Mutational analysis of a nanobody designed against a FlgD Ig-like domain

The starting design was a 112-residue nanobody (VHH) that lay across the strands and an adjoining loop of a FlgD Ig-like domain-containing protein from the FCB group. All structures and binding outcomes described here were computed, and none was measured in an experiment.

Target sequence: MQLKQNYPNPFNPATTIPFALSADLFANGHRPVVSLKIYNVLAQLVATPILQGSGEQVDNLQLSCSSATECSFSAYWDGNVRSTGQQAASGVYIYQLVVDGRRFTKKMIIMK

Starting design: EVQLVESGGGLVQAGGSLRLSCVASGIDTDLDFAAWYRQPPGNERDWVATIYRKDPYYADSVKGRFTVSRDNAKNTLYLQMNSLEPEDTATYYCWDLDDDIWGQGTLVTVSS

Co-folded model of the target and the binder:
Amino acid sequence: MQLKQNYPNPFNPATTIPFALSADLFANGHRPVVSLKIYNVLAQLVATPILQGSGEQVDNLQLSCSSATECSFSAYWDGNVRSTGQQAASGVYIYQLVVDGRRFTKKMIIMK
Amino acid sequence: EVQLVESGGGLVQAGGSLRLSCVASGIDTDLDFAAWYRQPPGNERDWVATIYRKDPYYADSVKGRFTVSRDNAKNTLYLQMNSLEPEDTATYYCWDLDDDIWGQGTLVTVSS
Repeated sequence: MQLKQNYPNPFNPATTIPFALSADLFANGHRPVVSLKIYNVLAQLVATPILQGSGEQVDNLQLSCSSATECSFSAYWDGNVRSTGQQAASGVYIYQLVVDGRRFTKKMIIMK
Repeated sequence: EVQLVESGGGLVQAGGSLRLSCVASGIDTDLDFAAWYRQPPGNERDWVATIYRKDPYYADSVKGRFTVSRDNAKNTLYLQMNSLEPEDTATYYCWDLDDDIWGQGTLVTVSS
């Protein structure tokens, strides 16, 4: 599995966060549970992006895959802070992917 | 189970230094994304510093005086506090973002 670099990066106001899961994670009827969360440098949760295609928030979301080799997904963040509805300020943000309890992080930059 | 234990607090005169430690124990405690907060007497918790892998971030009020660091071999987060002022008096807490847990805190008292 891979958490990939968001694009564009830096961004304003929106970005796409790609990730890929090996088809092996879906073997034997297993359905991985995925969360993708965005934090500021104060370690405060800023947003939970949505899965492209379904529009569901990527928050304990069970995923399906029909591909034989690799399942690629993209999450979308419009740059708005969930609690206030206002655009996030310029700065460094951390996004965290959790797949069945395993954690992966990358850094992204908002530049207004 | 994941536990965070802070230590190193105490009474110090203004202009002095202290180093706080936060030792993490448990199955899933990498401290790759961790923070220090403080709670002055009678006030809410304020953010102090964050470390993401090798990248430190600081509140303006402590920038240049405090240094956050991590020792991966010991699974320990440090806060070096220099040029302490009476306004730094607070209970200092370690926060591990990944497990959403707090330590019990360590009291720092800075006398004039």

Residues were numbered sequentially along each chain, not by an antibody scheme. The binder's framework residues Tyr37 and Trp47, with Thr50 and Tyr57 of CDR2, met the target loop at Val41 and Leu42. Binder Phe33 and Leu97 lay against target Tyr39. In CDR2, Tyr52 and Arg53 hydrogen-bonded to target Thr105, and Asp55 paired with target Lys107. Binder Asp28, Asp98 and Asp99 gathered around target Arg103. Each design was made from, and compared with, the best one so far, called the template.

1. The mutation p.Trp95Phe shrank a CDR3 aromatic residue that only grazed target Ala43. It was predicted to impair binding, and the template was kept. The variant could not be placed reliably on the target. So light a contact did not explain the loss, although the indole may have supported the binder's own structure.

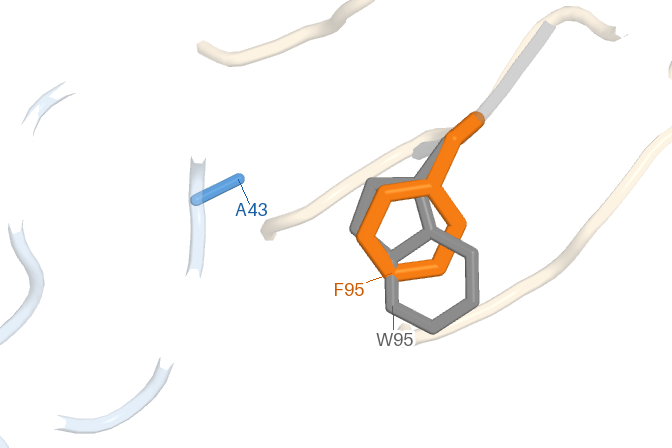
Binder p.Trp95Phe near target Ala43, with the variant laid onto the template's pose (old side chain gray, new side chain orange, target residues blue). Dashes in these pictures mark polar contacts in a single prediction; the description keeps to bonds found in a majority of the models.

2. The design p.Asp28Asn/p.Tyr52Phe/p.Asp99Arg replaced aspartates salt-bridged to target Arg103, along with a tyrosine that lay on target Ile94 and Thr105 and hydrogen-bonded to the latter. The combination tended to worsen predicted binding and was dropped. No dependable pose emerged. Loss of negative charge or of the hydroxyl could have contributed, but the effects were not separable.

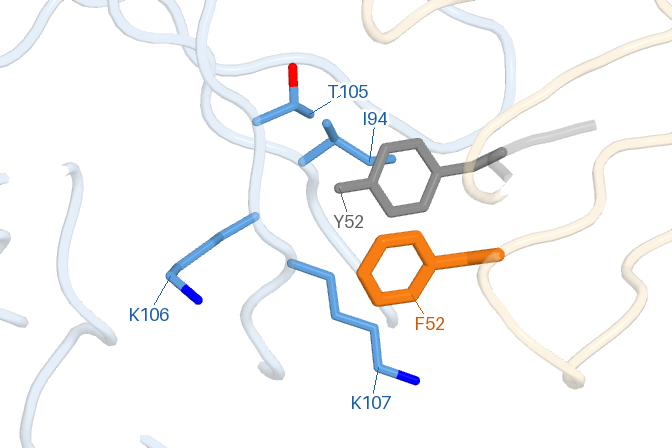
Binder p.Tyr52Phe with target Ile94, Thr105, Lys106 and Lys107.

3. In CDR3, p.Leu97Trp enlarged a side chain that rested against target Tyr39. The sequence containing it was predicted to bind more loosely and was set aside. Its position on the target was uncertain, possibly because the space beside Tyr39 could not take an indole.

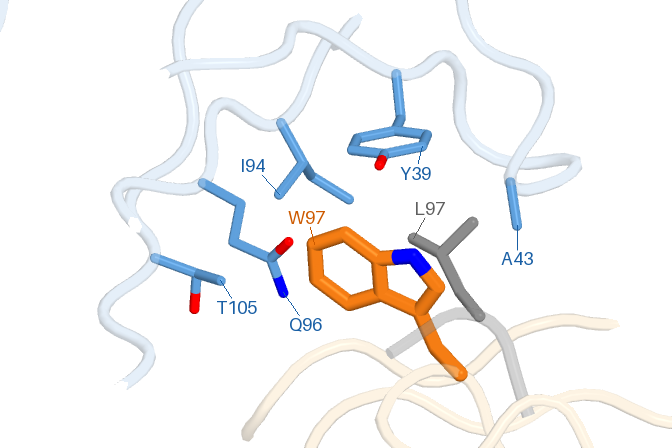
Binder p.Leu97Trp with target Tyr39, Ala43, Ile94, Gln96 and Thr105.

4. The mutation p.Leu97Val shortened the same leucine beside target Tyr39. In terms of predicted binding, the variant was improved, and it became the template. Val97 kept that contact and also reached target Ala43, while binder Asp98 exchanged its salt bridge to target Arg103 for a backbone hydrogen bond. A compact, branched side chain apparently let CDR3 settle better against this surface.

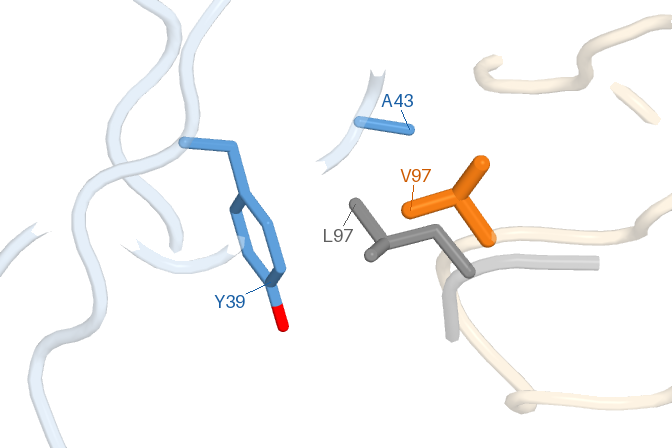
Binder p.Leu97Val with target Tyr39 and Ala43.

5. In CDR2, p.Tyr52Trp replaced a ring that touched target Ile94 and Thr105 and, in this template, hydrogen-bonded to Thr105 and to the backbone of Thr105 and Lys106. Against the template, the variant was computed to bind more tightly, and it was carried forward. Trp52 covered target Ile94, Thr105, Lys106 and Lys107 and still hydrogen-bonded to Thr105. The indole likely suited this strand by offering a broader surface while retaining a hydrogen-bond donor.

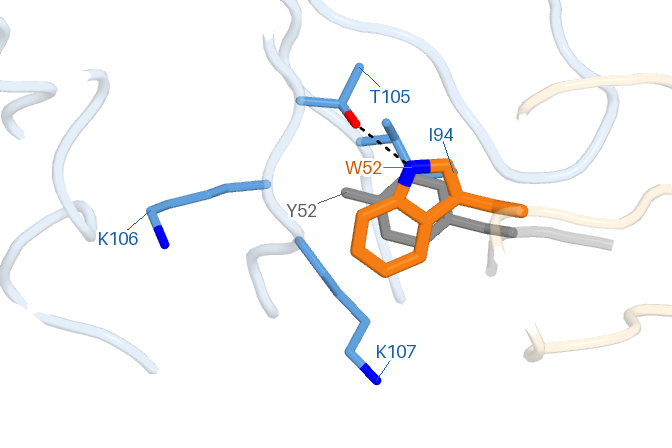
Binder p.Tyr52Trp with target Ile94, Thr105, Lys106 and Lys107.

6. The mutation p.Asp98Asn neutralized a CDR3 residue that hydrogen-bonded to target Gln96 and met target Arg103 through packing and a backbone hydrogen bond. It was predicted to be affinity-enhancing and joined the template. Asn98 made the same contacts, so these did not explain the gain. With the salt bridge already gone, an amide may have cost less than a carboxylate to remove from water.

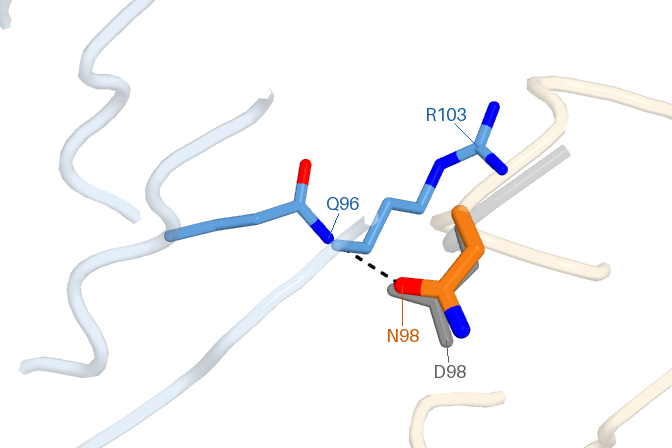
Binder p.Asp98Asn with target Gln96 and Arg103.

7. At the adjacent position, p.Asp99Arg reversed the charge of a residue salt-bridged to target Arg103. It was expected to make little difference to binding, and Asp99 was retained. Arg99 placed a positive charge near the target arginine, which suggested that the original ion pair had contributed little, perhaps because solvent screened it.

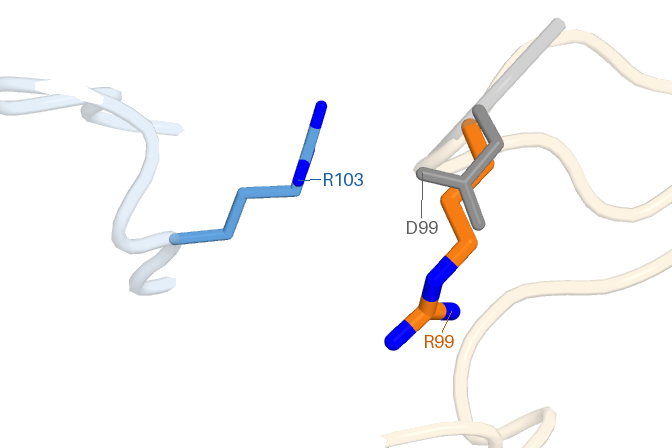
Binder p.Asp99Arg with target Arg103.

8. The CDR2 mutation p.Arg53Tyr removed an arginine that hydrogen-bonded to the backbone and side chain of target Thr105. It tended to worsen modelled binding and was not kept. Tyr53 only brushed Thr105, and a new salt bridge from binder Asp30 to target Arg103 did not compensate. The rigid ring presumably could not position a donor as the flexible arginine had.

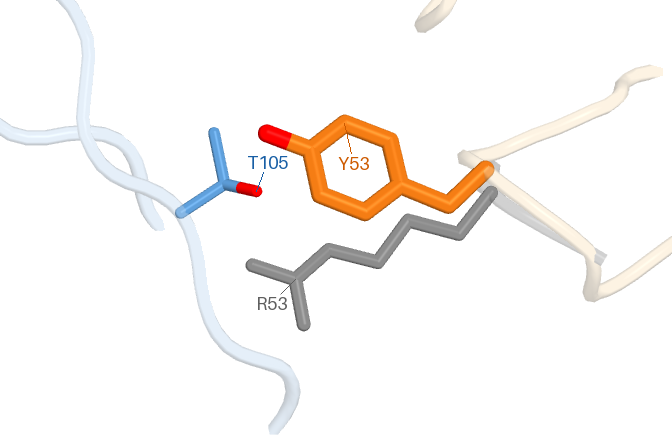
Binder p.Arg53Tyr with target Thr105.

9. In CDR1, p.Thr29Glu put an acid at a position with no consistent target contact. This sequence was predicted to bind about as tightly as the template, which stayed in place. Glu29 formed a salt bridge with target Arg103, but the costs of desolvating and ordering the glutamate may have offset the attraction.

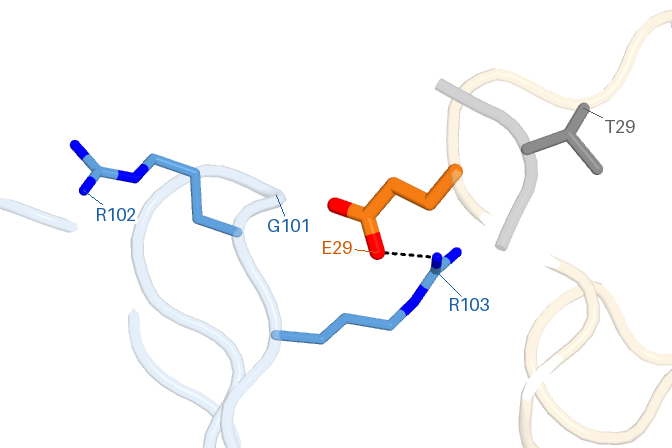
Binder p.Thr29Glu with target Gly101, Arg102 and Arg103.

10. The mutation p.Lys54Asp reversed the charge of a CDR2 residue that made no lasting contact with the target. Predicted binding was essentially unchanged, and Lys54 remained. Asp54 did not engage the target either, consistent with a position outside the interface.

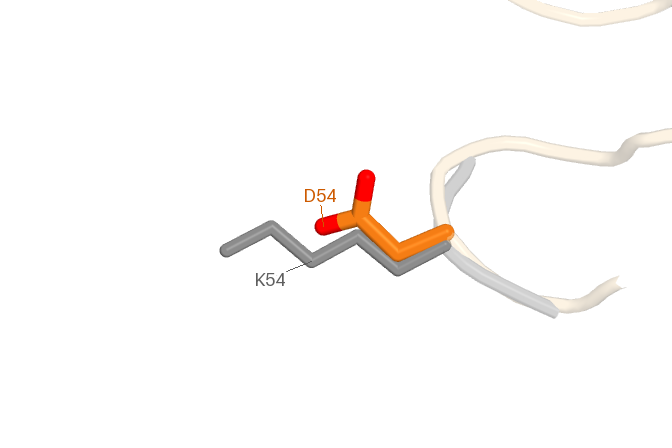
Binder p.Lys54Asp, with no target residue close enough to be drawn.

11. The mutation p.Trp52Phe reduced the ring that spanned target Ile94 and Thr105 through Lys107 and hydrogen-bonded to Thr105. Relative to the template, the variant was expected to bind more weakly, so Trp52 stayed. Phe52 lost the hydrogen bond and the contact with target Lys106, suggesting that ring size and a polar donor mattered here.

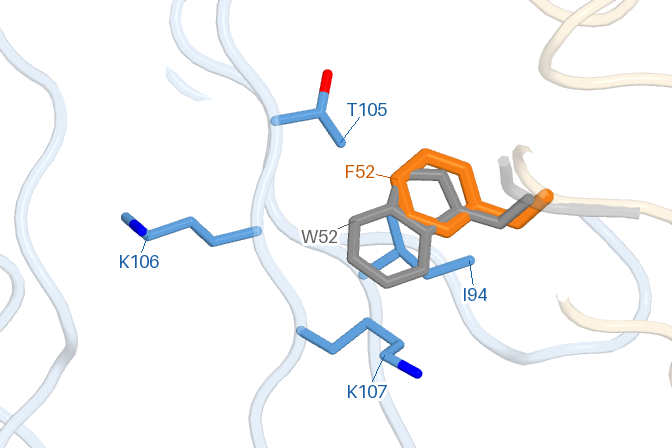
Binder p.Trp52Phe with target Ile94, Thr105, Lys106 and Lys107.

12. In CDR1, p.Phe33Ala removed the ring seated on target Tyr39, Ala43 and Ile94. The variant was predicted to be strongly affinity-lowering and was discarded. Ala33 had no sustained contact. Binder Trp52 now touched target Tyr39 and Ala43 and gave up Thr105 and Lys106, as though drawn into the vacancy. Phe33 thus appeared to cover a hydrophobic patch and to keep Trp52 in position.

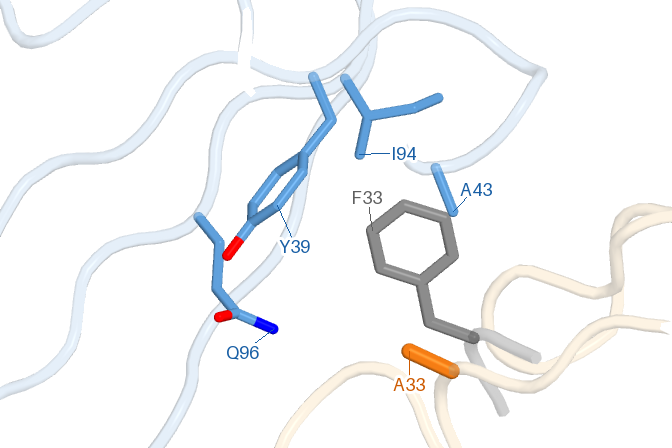
Binder p.Phe33Ala with target Tyr39, Ala43, Ile94 and Gln96.

13. The design p.Thr29Glu/p.Ala34Met/p.Asp100Lys changed CDR1 and CDR3 residues that had no regular contact with the target. It was predicted to improve binding, and it became the template. Glu29 lay along target Arg102 and Arg103 and hydrogen-bonded to the Arg103 backbone, while Met34 and Lys100 stayed off the interface. Binder Asp32 gained a hydrogen bond to target Thr105, and binder Asp96 a salt bridge to target Arg103. Because p.Thr29Glu alone had been neutral, one or both of its companions likely contributed, perhaps by adjusting the loops.

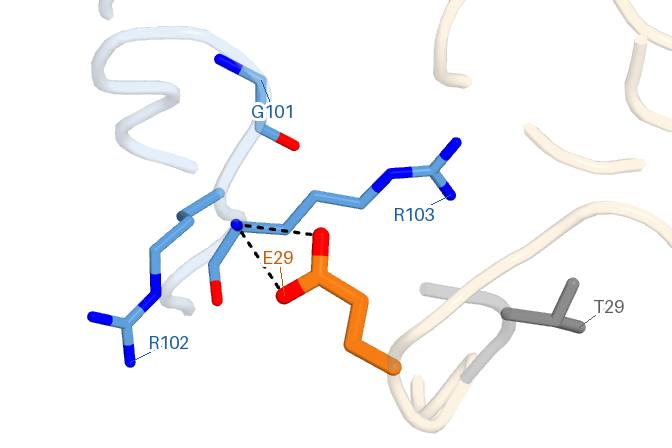
Binder p.Thr29Glu with target Gly101, Arg102 and Arg103, with the earlier binder laid onto the variant's pose.

14. The design p.Phe33Trp/p.Trp52Phe/p.Asp99Arg altered the ring on target Tyr39, Ala43 and Ile94, the ring along the target's Thr105 strand, and an aspartate that by then only skimmed target Arg103. It worsened computed binding greatly and was rejected. Trp33 touched target Thr105 in place of Ala43, Phe52 kept only packing against Ile94 and Thr105, and Arg99 was disengaged. The hydrogen bonds from binder Glu29 and Asp32 disappeared, as did the packing of binder Thr50 against target Val41. The aromatic sites seemed not to be interchangeable, although no single mutation could be blamed for the size of the loss.

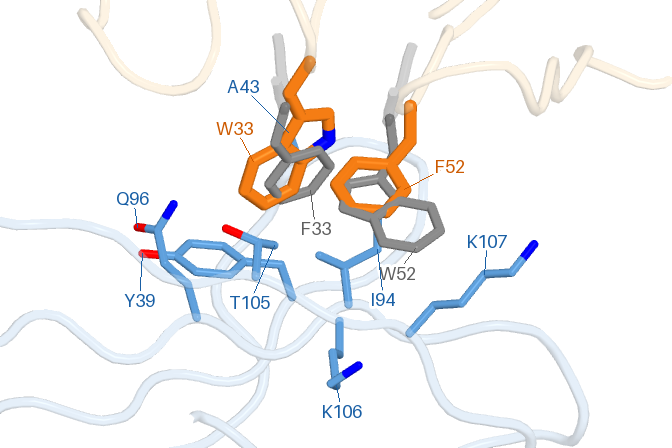
Binder p.Phe33Trp/p.Trp52Phe with target Tyr39, Ala43, Ile94, Gln96 and Thr105 through Lys107.

15. The design p.Glu29Asp/p.Trp52Phe/p.Arg53Gln shortened the acid on target Arg102 and Arg103, reduced the indole over target Ile94 and Thr105 through Lys107, and replaced the arginine bonded to the Thr105 backbone. The sequence was modelled as binding more loosely, and the template was retained. Asp29 formed a salt bridge with target Arg103 in place of the glutamate's contacts, Phe52 lost target Lys106 and the Thr105 hydrogen bond, and Gln53 scarcely reached Thr105. Binder Asp32 and Asp96 also lost their polar contacts. The combined loss of hydrogen bonding around target Thr105 was a plausible cause.

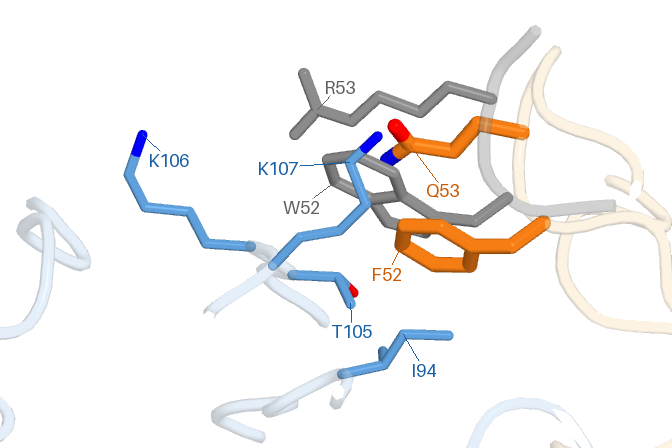
Binder p.Trp52Phe/p.Arg53Gln with target Ile94, Thr105, Lys106 and Lys107.

16. The design p.Asp32Ile/p.Ala35Met/p.Tyr57Arg replaced a hydrogen-bond partner of target Thr105, a small residue at the edge of target Ala43, and a ring resting on target Val41 and Val92. Predicted binding was severely impaired, and none of the mutations was kept. No reliable pose was available to separate them. A lost hydrogen bond, crowding near the target loop and a charge against the valines were all possible causes.

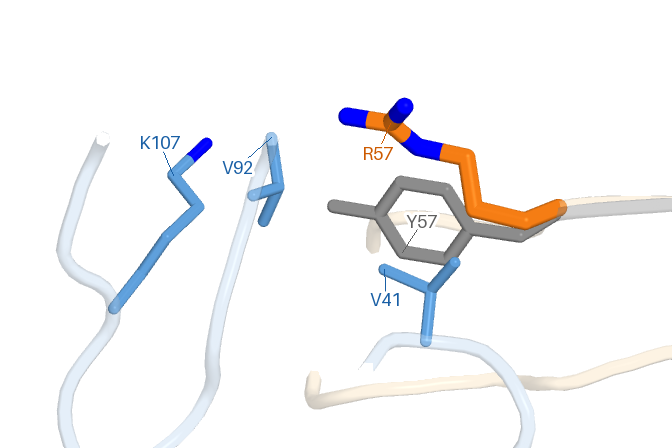
Binder p.Tyr57Arg with target Val41, Val92 and Lys107, with the variant laid onto the template's pose.

17. The design p.Leu31Val/p.Phe33Tyr/p.Ile101Val trimmed a CDR1 leucine in marginal contact with target Arg103, added a hydroxyl to the ring on target Tyr39, Ala43 and Ile94, and shortened a CDR3 residue outside the interface. Compared with the template, the variant was predicted to bind far more weakly and was not adopted. Tyr33 kept the ring's contacts and added a hydrogen bond to the backbone of target Asn40, while the valines behaved like their predecessors. The contacts therefore did not account for the loss. Burying the hydroxyl may have been costly, or the valines may have supported the loops less well.

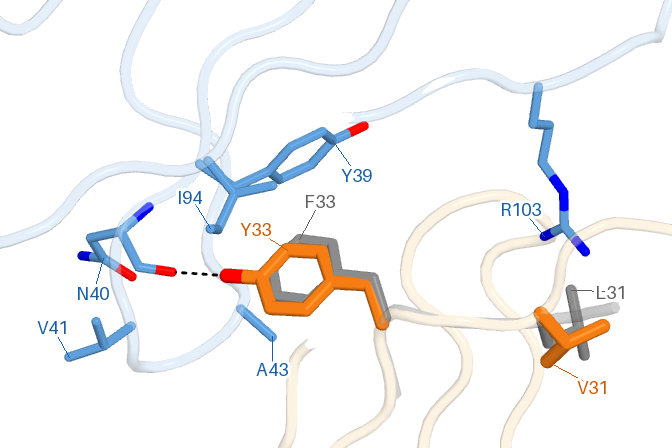
Binder p.Leu31Val/p.Phe33Tyr with target Tyr39, Asn40, Val41, Ala43, Ile94 and Arg103.

The best overall was design 13, which carried p.Thr29Glu/p.Ala34Met/p.Tyr52Trp/p.Leu97Val/p.Asp98Asn/p.Asp100Lys. It was predicted to bind far better than the starting design, and its interface was modelled with confidence.

Final design: EVQLVESGGGLVQAGGSLRLSCVASGIDEDLDFMAWYRQPPGNERDWVATIWRKDPYYADSVKGRFTVSRDNAKNTLYLQMNSLEPEDTATYYCWDVNDKIWGQGTLVTVSS

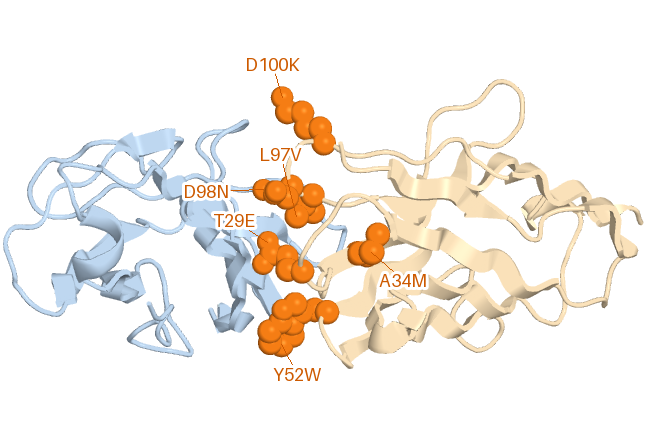
The whole final complex, with the target pale blue, the binder pale orange and the side chains that differ from the starting design as orange spheres.

Overall, the predictions favored a close hydrophobic fit to target Tyr39, Ala43 and Ile94, supplied by phenylalanine at binder position 33 and a compact valine at 97. Along the target's Thr105 strand they favored side chains able to donate hydrogen bonds, with a broad tryptophan at binder position 52 and arginine at 53. Neutral Asn98 was preferred to aspartate opposite target Gln96. Binder Trp95, which in the final model hydrogen-bonded to the backbone of target Ala43, was preferred to phenylalanine. Binder Tyr37, Trp47, Thr50 and Tyr57 held the target's Val41 and Leu42, and binder Asp55 paired with target Lys107, although none was tested alone.

Near target Arg103, packing and backbone hydrogen bonding by binder Glu29 accompanied the best design, whereas simply adding or removing a salt bridge changed little. The predictions argued against removing the ring at binder position 33 and against placing tryptophan at 97, phenylalanine at 52 or 95, or tyrosine at 53. Larger rings at 33 and replacement of Asp32, Ala35 and Tyr57 were also disfavored, but only on the evidence of combined mutations.